Student: The target is a PAS domain-containing protein from Sphingobacteriaceae: MSDEKRNTDDHVVSKDIELLKKAMDASISGIIITDNNQPDNPIIYCNAAFEQIAGYSRAEIIGHNCRFLQKDDRNQPARAQLRQDIAAGKNSVIEIRNYRKDGTLFWNELNVSPIRNNSGGVDYFIGVRMT

The starting binder is an antibody Fv, numbered sequentially along each chain: VH: EVQLQQSGAELVKPGASVKLSCTASGFTSTFLFIHWVKQRPEQGLEWIGRIFLEYGVPKYDPKFQGKATITADTSSNTAYLQLSSLTSEDTAVYYCARFHRVLYWGQGTTLTVSS VL: DIVLTQSQKFMSTSVGDRVSVTCKASQNINGYLAWYQQKPGQSPKALIYSASTRASGVPDRFTGSGSGTDFTLTISNVQSEDLAEYFCQQQYSALLTFGGGTKLEIK

Predicted structure:
């Protein structure tokens, strides 16, 4: 690619990415994205609604596996179901107990969906909190 | 393809600090994790930690907390490894690596701590 | 910590041979295992991820196998340029750990 065409493509892609981030931040539903190509499927994005419900800042959320929200409450059937569904690259609809930073309980009703590459492999998961 | 260029070899005295760099170039996305790994002949490969470049959020092996500080400059796609209170045990080759299902390694930086 | 044990520190072989490097994990790692090749004076190069998937550009003579706790890197039709140290690495935990390495010598 010529340098001029590459610069134009990068500018357009950057504007599209920024619009999509703003659209997700406008959602009243909590949204997270995880990177399945990293060890332990860490969170790489969360929107403002998710920050507000969890009570953690974005910097405190990014890089962790979602399990940190369950703290010591590790004996829930939804954990095993979610783990199995993620390992299988399948959609998962679960209801799980999570805890805010201050320790208060909230029920997190999640729709977790794979985001696939052109070869059919799962690169990312998106989690959307249902009402 | 993403290429990693690491800073040059360092010779430093015990007790000093050093800051090593790793710059990503080529086709680079906004979701880049850079890892740091220490290699000594008799101790093998040791993972130090990683950083998510976009947000500058590091994670460390507990063995390296207090010794290593990983930071990032997103505008230049550069990660840094700072090592403090250097001793002879810090003499090693330090690699940065990009993780995408597996590690893709930089060329390494040799650090020698000698009085 | 997940400990990876490569019981064979050194192996010697000849061009054209078939060799196997083993790696044992201290727990089930669900196939989240990678193999790296490090030639003398060079940085590690990715060979295998997810126990059996070859990284881009890796010759077919390198194959990975195994599951659970027991994993094997097999090099068929060994070439002189395969002189290297071979490391396994688990990717199951966010705290990455490596095997101790196996040095392959070519006669």
């Amino acid at each position: 690619m010529s340098d001029e065409k590459r610069n134009t493509d990068d500018h357009v892609v950057s504007k599209d990415i920024e619009l999509l981030k703003k659209a997700m931040d406008a959602s009243i539903s909590g949204i997270i994205i995880t990177d399945n190509n990293q060890p332990d499927n860490p969170i790489i994005y969360c929107n403002a609604a998710f920050e507000q419900i969890a009570g953690y800042s974005r910097a405190e959320i990014i890089g962790h596996n979602c399990r940190f929200l369950q703290k010591d409450d590790r004996n829930q059937p939804a954990r095993a179901q979610l783990r199995q569904d993620i390992a299988a690259g399948k959609n998962s609809v679960i209801e799980i107990r999570n805890y805010r930073k201050d320790g208060t309980l909230f029920w997190n009703e999640l729709n977790v969906s794979p985001i696939r590459n052109n070869s059919g492999g799962v690169d990312y998961f998106i989690g959307v909190r249902m009402t | 393809e993403v290429q990693l260029q690491q800073s040059g070899a360092e010779l430093v005295k015990p007790g000093a600090s050093v800051k090593l760099s790793c710059t990503a170039s080529g086709f680079t996305s906004t979701f880049l994790f850079i890892h740091w790994v220490k290699q000594r002949p008799e101790q093998g490969l040791e993972w130090i930690g990683r950083i998510f470049l976009e947000y500058g959020v590091p994670k460390y092996d507990p063995k390296f907390q207090g010794k290593a500080t990983i930071t990032a400059d997103t505008s230049s796609n550069t990660a840094y490894l700072q090592l403090s209170s250097l001793t002879s045990e810090d003499t090693a080759v330090y690699y940065c690596a990009r993780f995408h299902r597996v590690l893709y390694w930089g060329q390494g930086t040799t650090l020698t701590v000698s009085s | 910590d997940i400990v990876l044990t490569q019981s064979q520190k050194f192996m010697s072989t000849s061009v054209g041979d078939r060799v196997s490097v083993t790696c044992k994990a201290s727990q089930n790692i669900n196939g989240y295992l990678a193999w790296y090749q490090q030639k003398p004076g060079q940085s590690p190069k990715a060979l295998i991820y997810s126990a059996s998937t070859r990284a881009s550009g890796v010759p077919d003579r390198f194959t990975g196998s195994g599951s659970g706790t027991d994993f094997t890197l097999t090099i068929s039709n060994v070439q002189s340029e395969d002189l290297a140290e071979y490391f396994c690495q688990q990717q199951y935990s966010a705290l990455l750990t490596f095997g101790g390495g196996t040095k392959l010598e070519i006669k």

Where is the site?

Tutor: It centres on the target's N37, Q38 and P39 loop and hydrophobic I44 and I62, with charged K21, R58 and D123 around them. Every structure and binding verdict here is computed rather than measured. Each design modifies the incumbent, the best so far.

Student: Light-chain Y92 grazes target D40, and A94 grazes P39 and D40. Quick check on Y92→H + A94→L: gain, loss, or wash?

Tutor: A predicted loss. H92 still grazes D40, while L94 presses against it. A greasy side chain may suit that carboxylate poorly, though neither mutation is isolated.

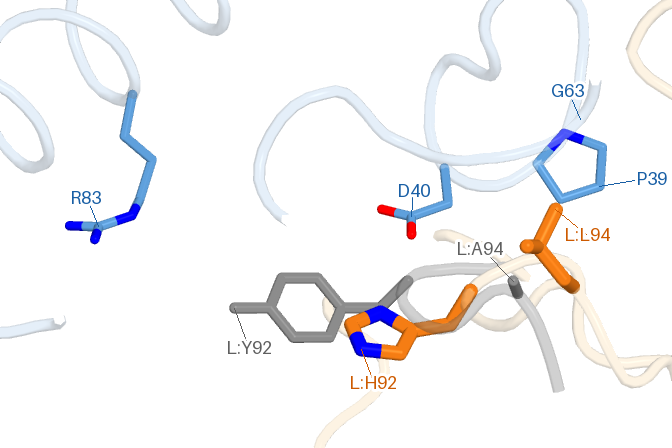
Light-chain Y92→H + A94→L near target P39 and D40, with old side chains gray, new ones orange and target residues blue. Throughout, dashed lines are the polar contacts of just the one model drawn; only those that persist from model to model count as bonds in the text.

Student: Heavy-chain F33 contacts target Q38 and I44, F52 contacts I44 and I62, and R101 hydrogen-bonds to N37 and salt-bridges D123. Does F33→G + F52→L + R101→H hurt binding?

Tutor: Yes, predicted binding falls sharply. No reliable pose emerges, plausibly because two aromatic rings and a charge disappear together.

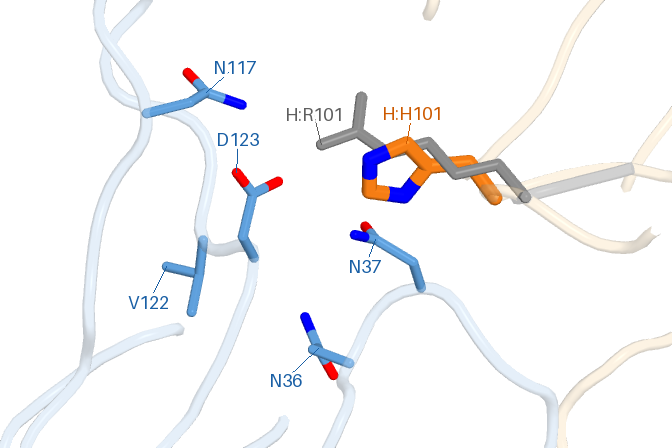
Heavy-chain R101→H near target N37 and D123.

Student: Light-chain G31 has no stable target contact. Suppose someone swaps in G31→N. Is that an upgrade?

Tutor: No, more of a wash in the predictions. Asparagine finds no steady partner either, so the incumbent stays.

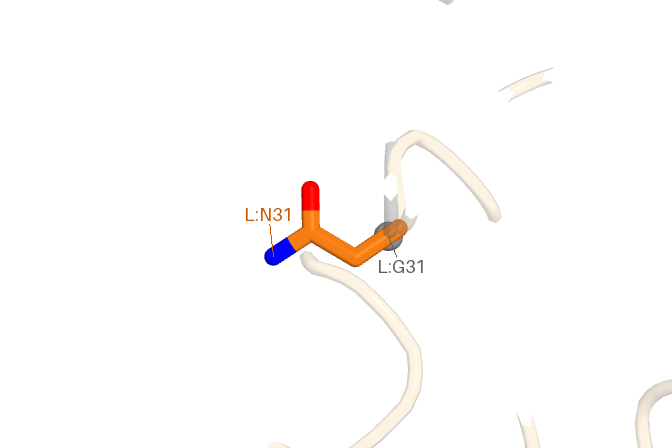
Light-chain G31→N, with no target residue close enough to draw.

Student: Heavy-chain R101 holds target N37 and D123, and light-chain L96 rests on P39. R101→S + L96→Y: gain, loss, or wash?

Tutor: A large predicted loss, without a trustworthy pose. Serine lacks arginine's reach and charge, and tyrosine may crowd P39.

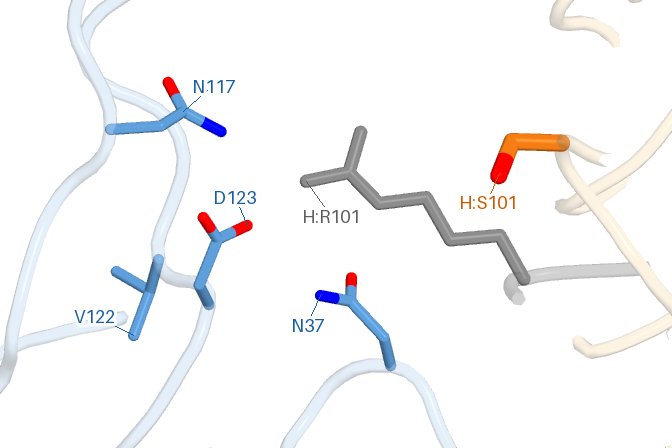
Heavy-chain R101→S, laid onto the earlier pose, near target N37 and D123.

Student: Heavy-chain F33 meets target Q38 and I44, E54 salt-bridges K21, and F99 covers N37 through P39. Does F33→S + E54→W + F99→H hurt?

Tutor: Yes, badly, as modelled. The placement becomes uncertain; losing both hydrophobic packing and a charge pair could explain it.

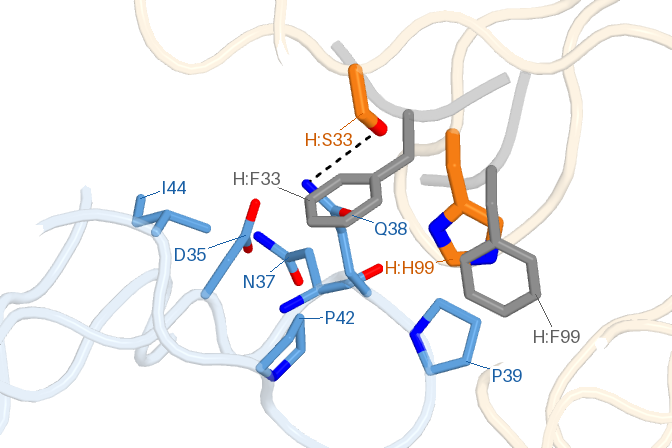
Heavy-chain F33→S + F99→H near target Q38, P39 and I44.

Student: Beside heavy-chain F99 on that loop, H100 leans on target N37. Would F99→I + H100→N be an upgrade?

Tutor: No, a computed wash, so neither is kept. I99 retains Q38 and P39, N100 hydrogen-bonds to N37, and light-chain Q91 reaches P39, but heavy-chain R101 loses its salt bridge. These changes may cancel.

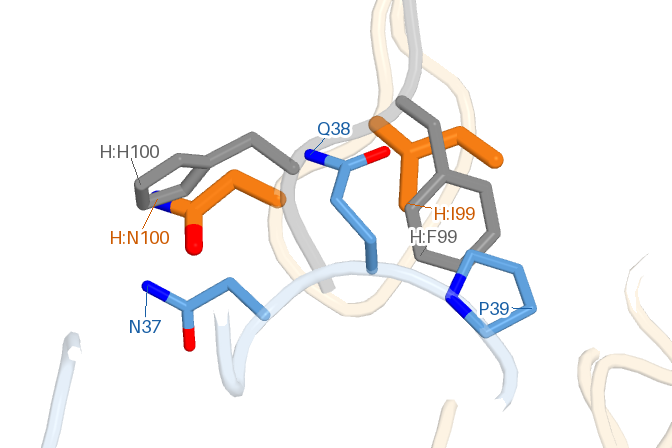
Heavy-chain F99→I + H100→N near target N37, Q38 and P39.

Student: Heavy-chain F33 lies against target Q38 and I44, while light-chain S93 brushes P39. Sanity check on F33→T + S93→F: gain, loss, or wash?

Tutor: A large predicted loss, with no dependable pose. Threonine probably cannot fill the ring's space, though the added light-chain bulk could also interfere.

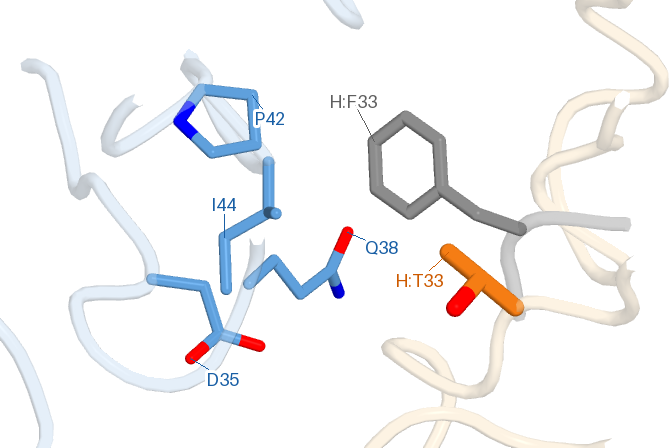
Heavy-chain F33→T near target Q38, P42 and I44.

Student: Heavy-chain E54 pairs with target K21, Y55 contacts R58 and I62, and R101 holds N37 and D123. Does E54→I + Y55→G + R101→S hurt?

Tutor: Yes, expected binding is far worse and the pose unresolved. Stripping contacts from several parts of the site is the likely cause.

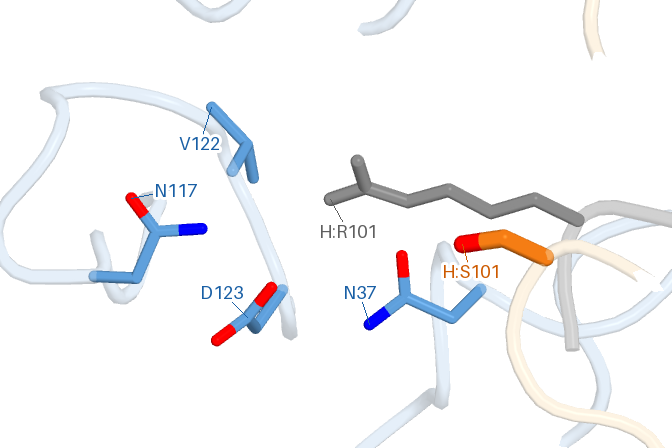
Heavy-chain R101→S near target N37, N117 and D123.

Student: Heavy-chain H100 touches target N37, and light-chain A94 skims P39 and D40. Suppose we take H100→S + A94→G. An upgrade?

Tutor: No, a steep predicted downgrade. S100 still touches N37 and light-chain Q91 gains P39, but G94 loses contact and heavy-chain F99 loses its packing across N37 through P39. The smaller residues may leave that ring less supported.

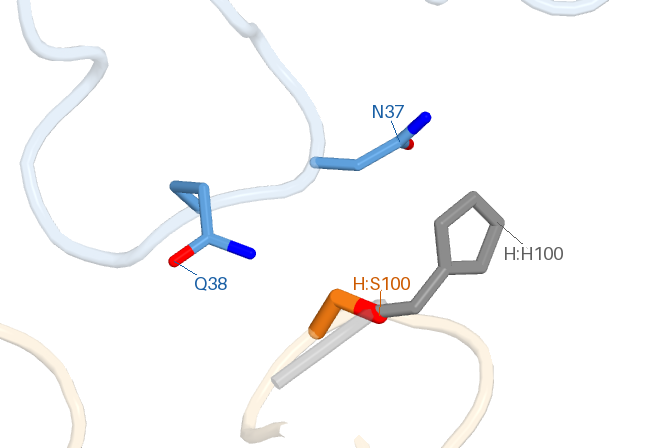
Heavy-chain H100→S near target N37 and Q38.

Student: Heavy-chain L32 makes no lasting target contact. L32→Y: gain, loss, or wash?

Tutor: A predicted gain, giving a new incumbent. Y32 makes no lasting contact either, and neighbouring F31 comes off target I44, so the contacts do not explain it.

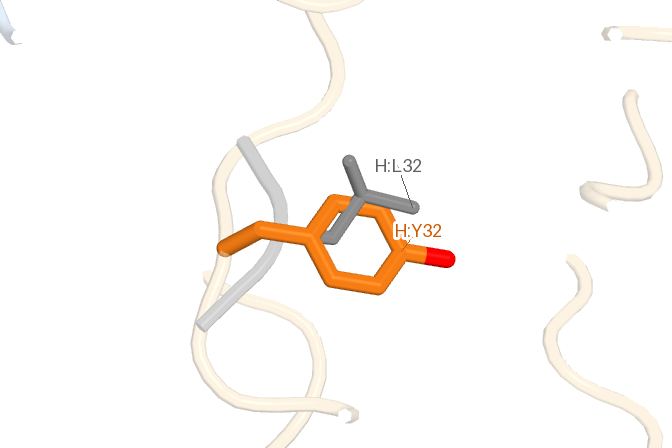
Heavy-chain L32→Y, with no target residue close enough to draw.

Student: Heavy-chain H100 still leans on target N37. Does H100→N alone hurt?

Tutor: No, predicted binding is essentially unchanged, and the incumbent stays. A hydrogen bond to N37 replaces packing, apparently an even trade.

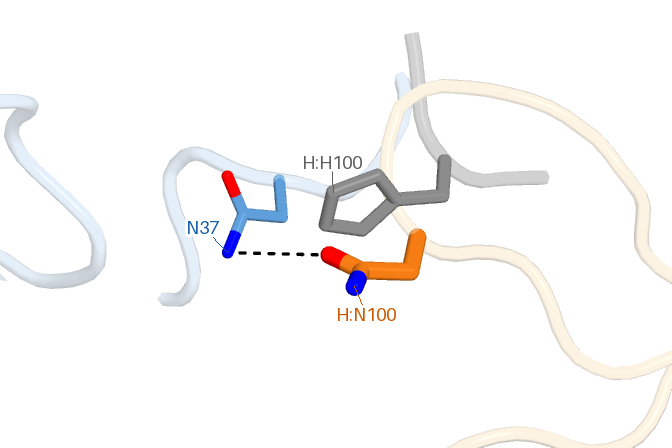
Heavy-chain H100→N beside target N37.

Student: Light-chain Y92 brushes target D40, and A94 brushes P39 and D40. Would Y92→L + A94→S be an upgrade?

Tutor: Yes, a predicted upgrade, and both carry forward. L92 only grazes D40 and S94 only P39, which explains little. Small, polar serine may suit this edge better than leucine or glycine, but its effect is not isolated.

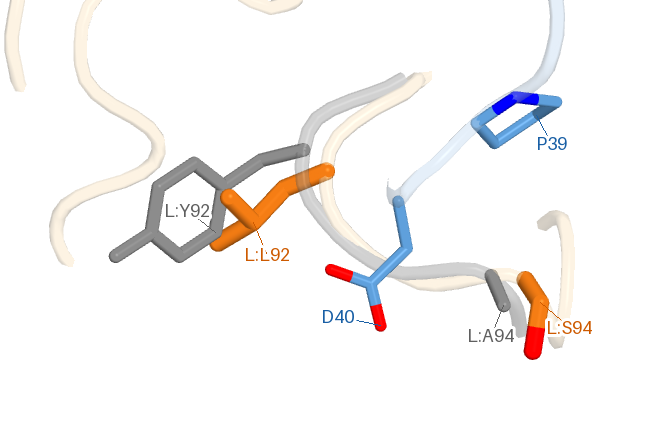
Light-chain Y92→L + A94→S near target P39 and D40.

Student: Heavy-chain H35 skims target Q38, F52 covers I44 and I62, and R101 engages N37 and D123. H35→Q + F52→Y + R101→M: gain, loss, or wash?

Tutor: A large computed loss. Q35 still skims Q38, and Y52 keeps its packing while adding a hydrogen bond to I44's backbone. M101 retains packing and the backbone bond with N37 but loses the other hydrogen bond and the salt bridge, suggesting that arginine's polar tip matters.

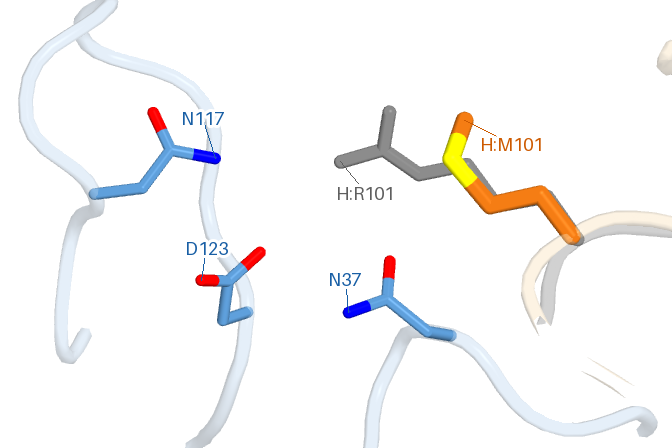
Heavy-chain R101→M near target N37 and D123.

Student: Heavy-chain H100 contacts target N37; heavy-chain L103 and light-chain Y32 have no steady contacts. Does H100→N + L103→M + Y32→K hurt?

Tutor: No, it helps predicted binding, and this becomes the incumbent. N100 hydrogen-bonds to N37, while M103 and K32 find no steady partner. Since H100→N alone is neutral, the gain probably involves the other mutations.

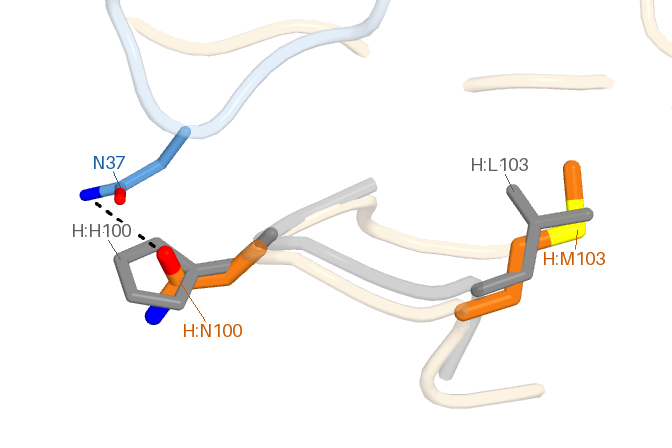
Heavy-chain H100→N + L103→M, with target N37.

Student: Heavy-chain F31 now rests on target K21. Suppose it becomes tyrosine, F31→Y. An upgrade?

Tutor: No, a modelled wash, so F31 stays. Tyrosine keeps K21 and adds target Y45, a contact that seems to be worth little.

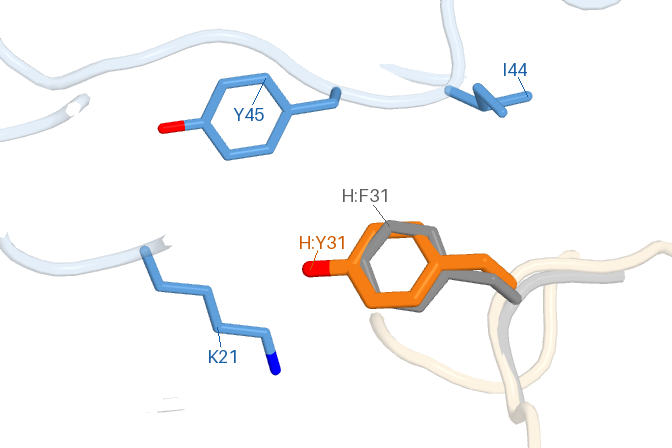
Heavy-chain F31→Y near target K21, I44 and Y45.

Student: Heavy-chain M103 and light-chain N30 and G31 all lack stable target contacts. M103→L + N30→G + G31→N: gain, loss, or wash?

Tutor: A predicted wash, leaving the incumbent in place. None gains a contact, and the tolerated reversal hints that methionine is dispensable.

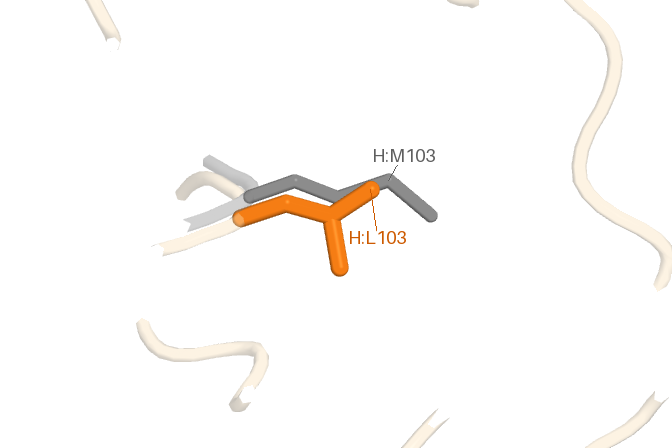
Heavy-chain M103→L, with no target residue close enough to draw.

Student: Heavy-chain F33 now spans target Q38, P42 and I44, heavy-chain F99 covers N37 through P39, and light-chain L96 meets P39. Does F33→L + F99→Y + L96→P hurt?

Tutor: Yes, predicted binding drops steeply. Y99 preserves its contacts, but L33 reaches only Q38, P96 hardly meets P39, and heavy-chain V57 loses target I62. Thinner hydrophobic packing is the likely reason.

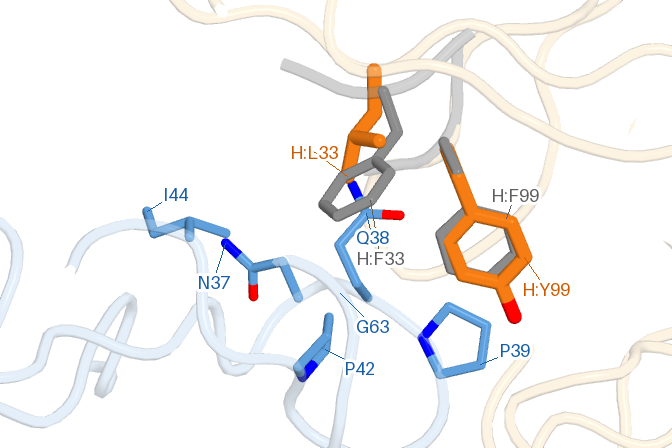
Heavy-chain F33→L + F99→Y near target Q38, P39, P42 and I44.

Student: Which design is best overall?

Tutor: The one carrying heavy-chain L32→Y + H100→N + L103→M and light-chain Y32→K + Y92→L + A94→S. Its interface is confidently modelled, and its predicted binding is far better than the start's: VH: EVQLQQSGAELVKPGASVKLSCTASGFTSTFYFIHWVKQRPEQGLEWIGRIFLEYGVPKYDPKFQGKATITADTSSNTAYLQLSSLTSEDTAVYYCARFNRVMYWGQGTTLTVSS VL: DIVLTQSQKFMSTSVGDRVSVTCKASQNINGKLAWYQQKPGQSPKALIYSASTRASGVPDRFTGSGSGTDFTLTISNVQSEDLAEYFCQQQLSSLLTFGGGTKLEIK

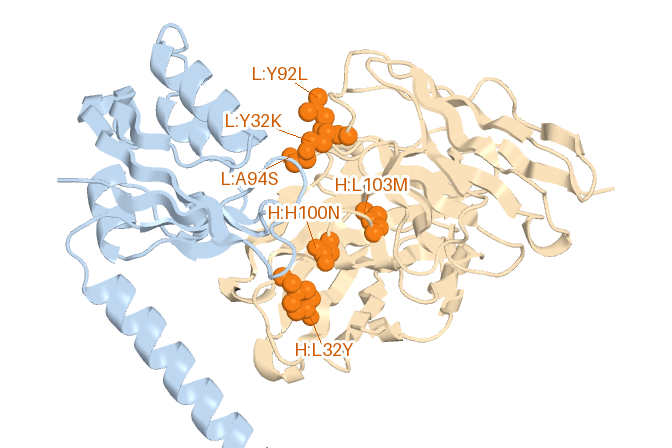
The final complex, with the target pale blue, the binder pale orange and side chains that differ from the start as orange spheres.

Student: So what does this target want?

Tutor: The predictions favor aromatic heavy-chain F33, F52 and Y55, with V57, over the target's I44 and I62 patch, and hydrophobic heavy-chain F99 and light-chain L96 against P39. Heavy-chain R101 and N100 hydrogen-bond to target N37, although histidine also serves at 100, and the D123 salt bridge is absent from the final model. Heavy-chain E54 pairs with target K21, and R50 bonds to G63's backbone.

The predicted gains come with mostly peripheral changes: tyrosine at heavy-chain 32 and, within combinations, light-chain K32, L92 and S94. Avoid shrinking heavy-chain F33 or replacing heavy-chain R101 or light-chain L96. Every design doing so is predicted to bind far worse, though each carries other mutations too.